# Nanobody variants against the periostin FAS1 domain

The target is the FAS1 domain of mouse periostin.

Target sequence: DSAKQVIELAGKQQTTFTDLVAQLGLASSLKPDGEYTLLAPVNNAFSDDTLSMDQRLLKLILQNHILKVKVGLSDLYNGQILETIGGKQLRVFVYRTAICIENSCMVRGSKQGRNGAIHIFREII

Starting nanobody: EVQLLESGGGEVQPGGSLRLSCAASGFTVSDNIMSWYRQAPGKQREWVSTILYVGRTKYAESVKGRFTISRDNAKNTLYLQMSSLRAEDTAVYYCAKLEGVNPSNWGDEDYVTYWGQGTLVTVKP

This is the structural model for those sequences.
């Protein structure tokens, strides 16, 4: 149960997110015995604008999609503040038909394992 | 030190094919935005193709469907596979490493941080 296992939860479905996490060195910066939550945008959320930006800026954006704690669906509540490995504080909004973080709402596909969780989002947060 | 060394240019008949190579050192090709440009005699240098993060590719309209940009991580090399060559493809072809790029103007050379020396492609009339 390692950072590798949490990233593997995203698997073949969110390949753009996981490829970027690997390419920008974020996967290797996570402790192998840590607990993490990935806030993974869908593949088509990654526009040409995103994929063409300065590497340092893109890395910061991706760091703001990784939490240093395991947060399952039942752990999310309205008004909750989640802190990312990038240091950004994200606000959770729980509506009757949706859970959203800042500007982006969850879609189907959340998964969790022993030491981590992944939640799938419509847009980049 | 970053270096980009192009090769593979030469003479070819119309309708023929060539593969250009750009061997890179000092950085990892697959982790960076890379482009090909070309300059015909007496003309301004023009953008040909770009490969973005995660391997998304973009092409100038004049080469779309005929040219393919790719890379080989093991050899740290960028390629341009050219087919269905025409007289107007005659040019010196340059490999370029970019720090970001503007999708509204893929050819904006202000984003280029390193250029290769170029390799000449001549398509016989």
């Amino acid at each position: 149960d390692s950072a590798k296992q949490v990233i593997e939860l995203a698997g073949k479905q969110q390949t753009t997110f996981t490829d970027l996490v690997a390419q920008l060195g974020l996967a290797s910066s996570l402790k192998p015995d840590g607990e993490y939550t990935l806030l993974a945008p869908v593949n088509n959320a990654f526009s040409d604008d995103t994929l063409s930006m300065d590497q340092r800026l893109l890395k910061l954006i991706l760091q703001n999609h990784i939490l240093k704690v395991k947060v399952g669906l039942s752990d999310l509540y309205n008004g909750q503040i989640l802190e990312t490995i990038g240091g950004k504080q994200l606000r959770v909004f729980v509506y009757r038909t949706a859970i959203c973080i800042e500007n982006s709402c969850m879609v189907r596909g959340s998964k969790q394992g022993r030491n981590g969780a992944i939640h799938i989002f419509r847009e980049i947060i | 030190e970053v270096q980009l060394l192009e090769s593979g240019g030469g003479e070819v008949q119309p309708g023929g094919s060539l593969r250009l190579s750009c061997a890179a050192s000092g950085f990892t090709v697959s982790d960076n935005i890379m482009s090909w440009y070309r300059q015909a005699p007496g003309k301004q240098r023009e953008w040909v193709s770009t490969i973005l993060y995660v391997g998304r590719t973009k092409y100038a309209e004049s080469v779309k469907g005929r040219f393919t940009i790719s890379r080989d991580n093991a050899k740290n090399t960028l390629y341009l596979q050219m087919s269905s060559l025409r007289a107007e493809d005659t040019a010196v072809y340059y490999c370029a490493k970019l720090e970001g790029v503007n999708p509204s103007n893929w050819g904006d050379e202000d984003y280029v941080t390193y250029w290769g020396q170029g390799t000449l492609v001549t398509v016989k009339p």

None of these nanobodies has been made or assayed; structures and binding outcomes alike are computed.

## The CDR3 and CDR1 flanks

The model suggests that P103S (numbered sequentially along the chain) leaves affinity slightly higher than in the starting design, our first reference. In CDR3, Pro103 rests against the target's Asp48, Asp49 and Ser52. Serine trades that packing for hydrogen bonds to Asp49 from both side chain and backbone. Unlike proline, it has a hydroxyl and an amide NH to donate, which probably suits this acidic patch. This candidate becomes the reference.

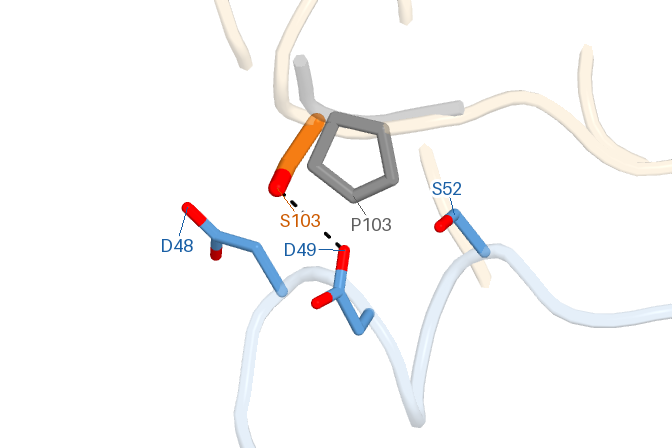
P103S beside target Asp48, Asp49 and Ser52, with the old side chain gray, the new one orange and target residues blue. Each close-up shows one of several predicted models, with close polar atoms joined by dashes; the text goes by what most predictions agree on, which may be fewer bonds.

The predicted outcome of S30N, in CDR1, is no real change in binding. Either residue hydrogen-bonds to target Gln23 through its backbone, which may be why the side chain matters little. The binder also gives up hydrogen bonds from Asp31 and Tyr53 to target Gln55, without evident cost. The reference keeps Ser30.

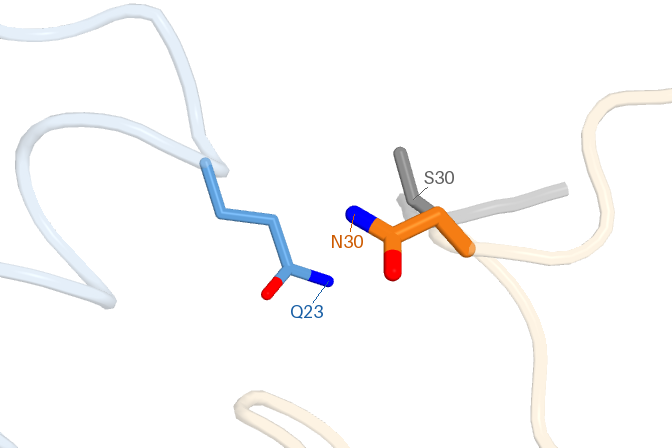
S30N beside target Gln23.

## CDR2 and CDR1, facing target Asp48 and Gln55

The candidate containing R56V is predicted to bind far more loosely. In the reference, Arg56 of CDR2 forms a salt bridge with target Asp48, hydrogen-bonds to the backbone of target Phe46 and lies against target Leu51. Valine has neither the reach nor the charge to do all this. That is the likely explanation, although the mutant cannot be placed reliably on the target. Arg56 stays.

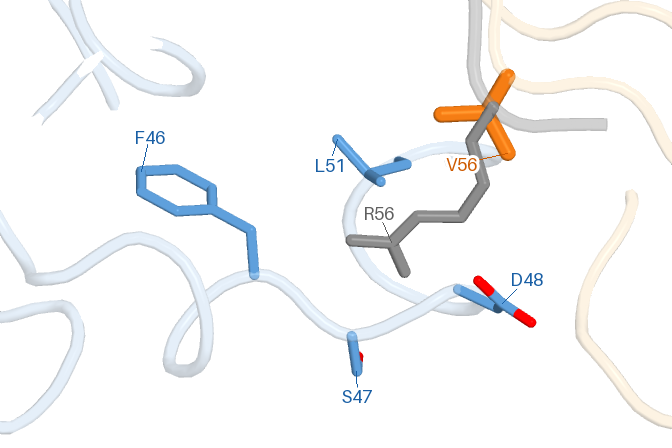
R56V with target Phe46, Ser47, Asp48 and Leu51.

With D31S, in CDR1, predicted binding goes up. Asp31 hydrogen-bonds to target Gln55 through its backbone; serine keeps that bond and adds one from its hydroxyl to the backbone of target Gln23. A charged aspartate cannot donate such a bond, which may explain the gain. The binder's Tyr53 also settles against target Leu20. D31S joins P103S in the reference.

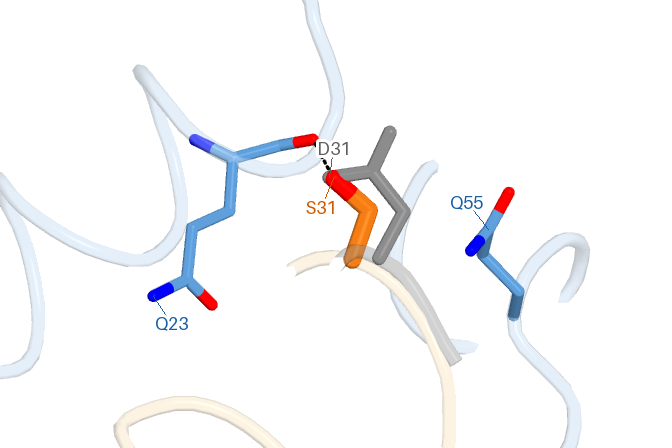
D31S with target Gln23 and Gln55.

Relative to this updated reference, S30N does not appreciably alter the modelled association. Serine and asparagine now both merely graze target Gln23. Elsewhere, the binder's Asn32 gains a hydrogen bond to target Gln55 and its Glu99 a salt bridge to the target's Arg56, while its Val54 loses touch with target Asp19. The mutation is set aside.

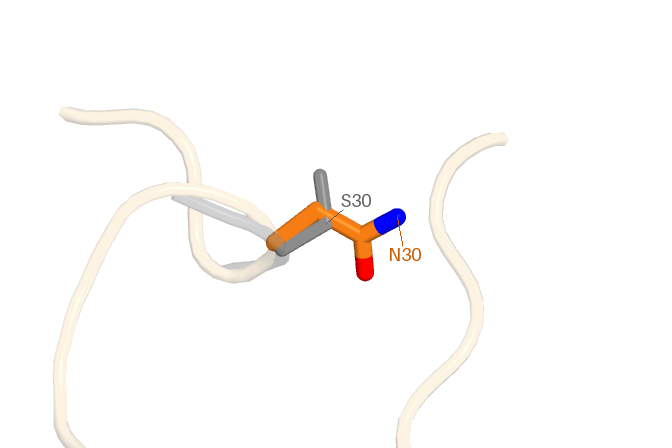
S30N, with no target residue near enough to draw.

For binding, Y53N in CDR2 is predicted to be harmful. Tyr53 fits against the target's Leu20, Leu51, Ser52, Gln55 and Leu58, and hydrogen-bonds to the target backbone at Leu51, Met53 and Gln55. Asparagine remains well hydrogen-bonded, now to target Gln23 as well, but no longer contacts Leu20 or Ser52. Polar bonds seem a poor substitute for an aromatic ring among these leucines, and the reference keeps Tyr53.

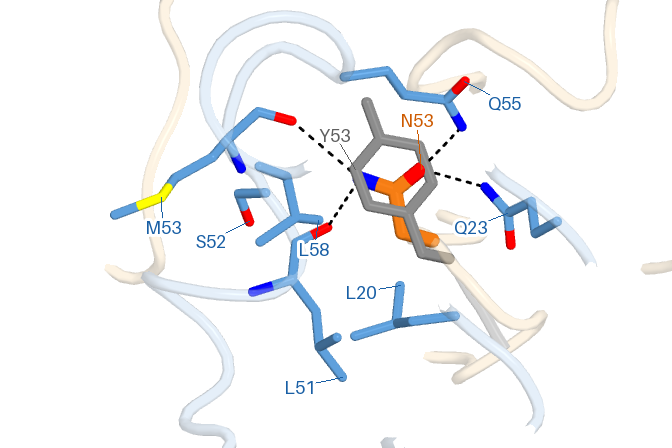
Y53N among target Leu20, Gln23, Leu51, Ser52, Met53, Gln55 and Leu58.

## Around target Ser52 and the rim of the site

The model suggests that Y53K, V101D and W106Y together leave affinity far lower than before. No trustworthy pose emerges, so only the old contacts can guide us. Besides Tyr53, the mutations remove CDR3's Val101, whose backbone bonds to target Ser52, and Trp106, which covers target Asp48 and Ser52. Lysine among leucines is a plausible liability, but the three effects cannot be separated. None is kept.

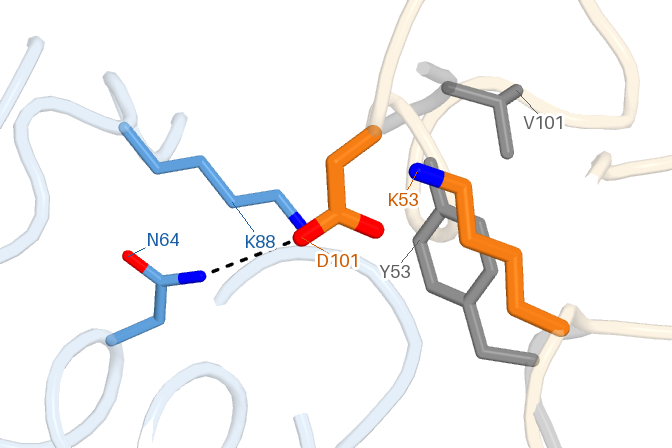
Y53K and V101D, with the old binder laid onto the new pose and target Asn64 and Lys88 drawn.

The computed outcome of N32Y is essentially unchanged binding. Asn32 in CDR1 only brushes target Gln55, whereas the larger tyrosine leans against it. Meanwhile the backbone hydrogen bond between binder Tyr53 and target Leu51 disappears, so gain and loss may cancel. The reference stands.

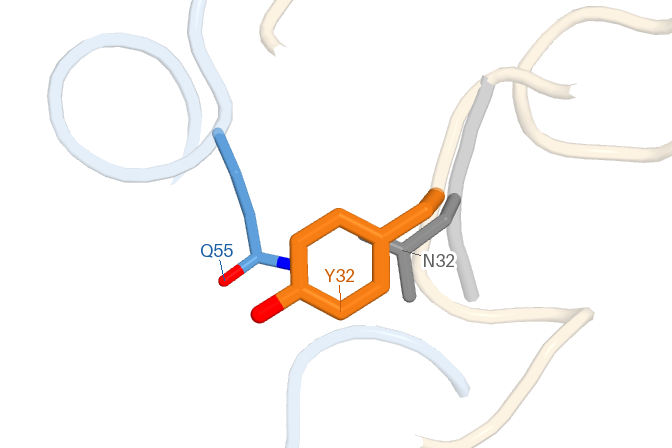
N32Y beside target Gln55.

The candidate carrying V101P is expected to bind more loosely. Val101 makes a backbone-to-backbone hydrogen bond with target Ser52. Proline, which has no amide NH, loses it, though another backbone bond to that serine survives. The binder's Tyr53 also lets go of target Gln55. The missing donor probably contributes, perhaps with a change in loop shape, and valine is retained.

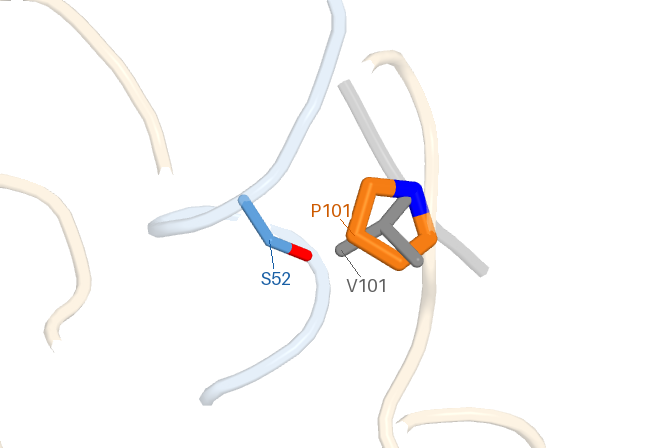
V101P beside target Ser52.

With G55D in CDR2 and N105S and T113D in CDR3, predicted binding goes down. None of these positions holds a steady target contact before or after, so direct contacts do not explain it. The binder does lose hydrogen bonds from Ser31 to target Gln23 and from Tyr53 to target Gln55. Added negative charge might also be unwelcome near an acidic site. All three mutations are dropped.

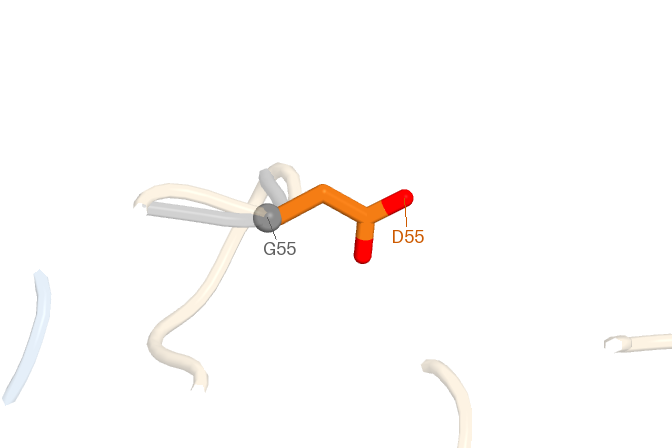
G55D, with no target residue near enough to draw.

Relative to the reference, V101L leaves the predicted association about the same. Leucine preserves the backbone hydrogen bonds to target Ser52, although the binder's Trp106 slips off that residue. Taken with the proline result, this suggests that position 101 works mainly through its backbone. Val101 remains.

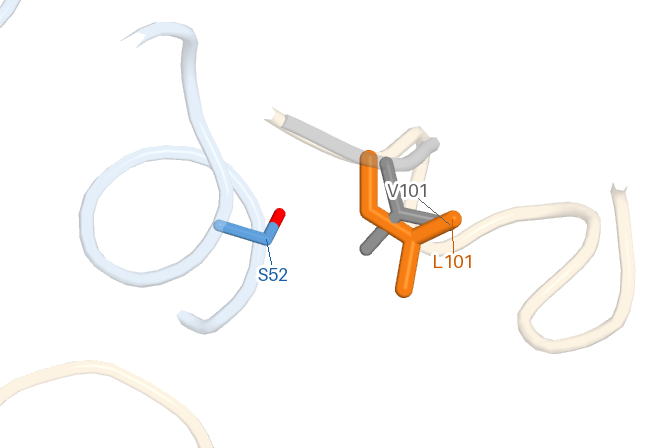
V101L beside target Ser52.

## The acidic patch and neighbouring loops

For binding, K58R in CDR2 is modelled as detrimental. Both lysine and arginine form a salt bridge with target Asp48, and CDR3 even gains some packing. The backbone bond from binder Tyr53 to target Leu51 is lost, but N32Y loses it too without penalty, so the contacts give no clear explanation. The reference keeps Lys58.

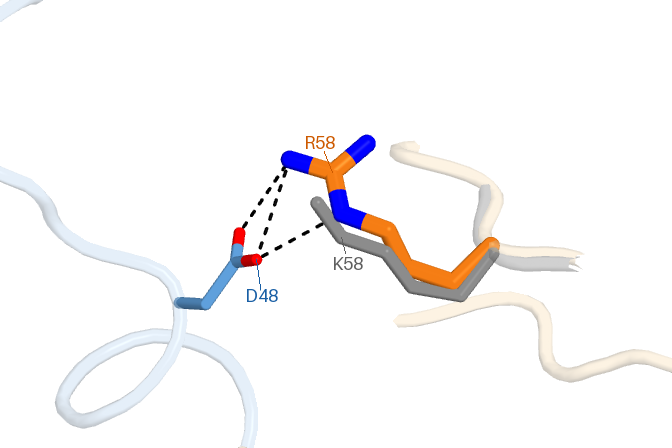
K58R beside target Asp48.

The model suggests that V101I, S104D and N105D, all in CDR3, together lower affinity. Isoleucine keeps the backbone bonds to target Ser52 and adds packing there, while positions 104 and 105 make no lasting target contact in either form. Repulsion between the new aspartates and the target's Asp48 and Asp49 is a reasonable guess, though no candidate isolates it. The set is not carried forward.

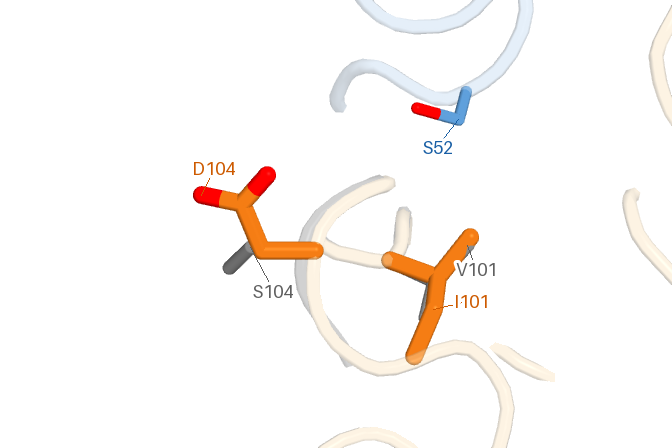
V101I and S104D with target Ser52.

The predicted outcome of S30N, G55N and N102K, one in each CDR, is a gain in binding. Asn30 makes a backbone hydrogen bond to target Gln23, which Ser30 hardly reaches, while the binder's Ser31 loses its bond to that glutamine. Asn55, like the glycine before it, has no steady partner. Lys102 skims target Asp49 and Ser52, where Asn102 has no stable contact.

Positive charge near the acidic patch could help, and S30N alone is neutral in both earlier backgrounds, but no single mutation can be credited. All three enter the reference.

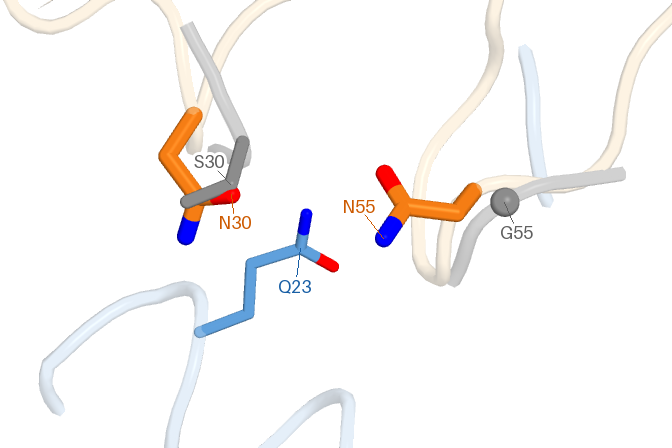
S30N and G55N with target Gln23.

## CDR2 against the target's leucines

The candidate containing Y53I is predicted to bind less tightly. In this reference, Tyr53 reaches target Leu24 as well as its earlier partners. Isoleucine touches only target Leu20 and Gln55 and makes none of tyrosine's hydrogen bonds. Since both asparagine and isoleucine fall short, the site appears to favor a broad ring combined with a polar tip. Tyr53 stays.

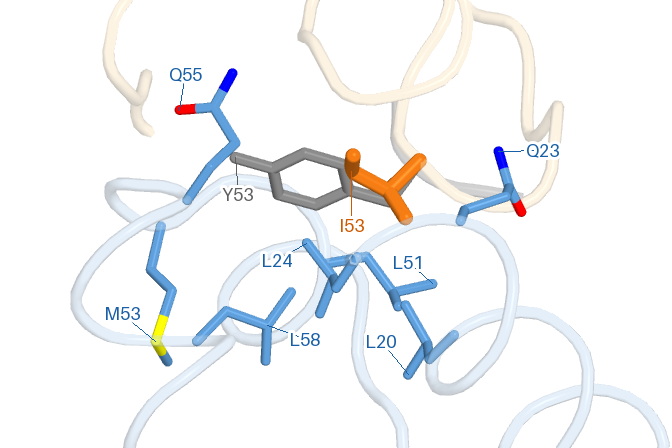
Y53I among target Leu20, Gln23, Leu24, Leu51, Met53, Gln55 and Leu58.

With L52M, predicted binding stays put. Methionine sits against target Leu51 and Ser52 just as the binder's Leu52 does, and the bond from binder Ser31 to the backbone of target Gln23 returns. Either of these similarly sized hydrophobic side chains seems adequate, and the reference keeps leucine.

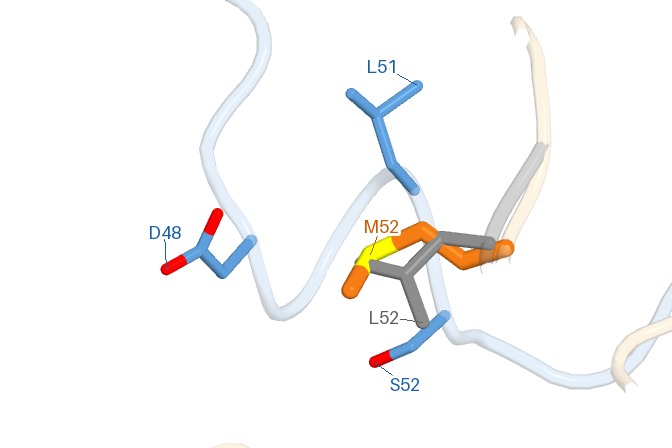
L52M with target Asp48, Leu51 and Ser52.

## The interface as a whole

The best design carries S30N, D31S, G55N, N102K and P103S. It is predicted to bind far better than the starting nanobody, and its interface is modelled with confidence.

Final sequence: EVQLLESGGGEVQPGGSLRLSCAASGFTVNSNIMSWYRQAPGKQREWVSTILYVNRTKYAESVKGRFTISRDNAKNTLYLQMSSLRAEDTAVYYCAKLEGVKSSNWGDEDYVTYWGQGTLVTVKP

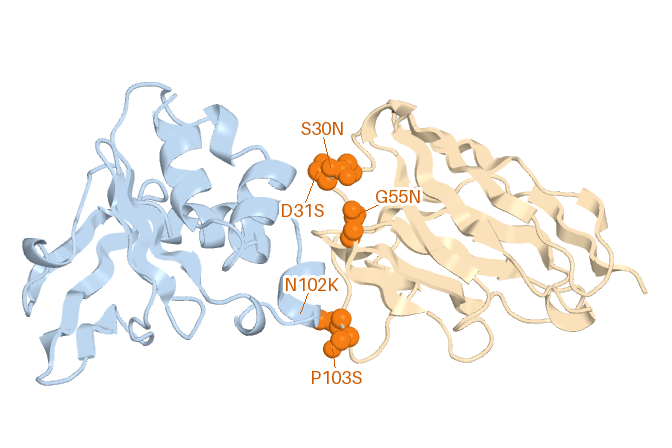
The final complex, with the target pale blue, the binder pale orange and side chains that differ from the start as orange spheres.

The predictions favor a binder anchored by CDR2. Its Tyr53 lays a ring against the target's helical leucines and hydrogen-bonds to the nearby backbone, flanked by Val54 and by leucine or methionine at position 52. Its Arg56 and Lys58 both pair with target Asp48, and charge alone seems insufficient at 58, where lysine outperforms arginine.

In CDR3, they favor a free backbone NH at position 101 for target Ser52 and, slightly, serine over proline at 103 for target Asp49. The binder's Trp106 supplies packing but is never varied alone. In CDR1, serine is preferred to aspartate at 31, while positions 30 and 32 tolerate the replacements tried.

The changes to avoid are smaller residues at binder positions 53 and 56, proline at 101 and probably extra negative charge. Every candidate that adds aspartate is predicted to bind worse, although each carries other mutations too.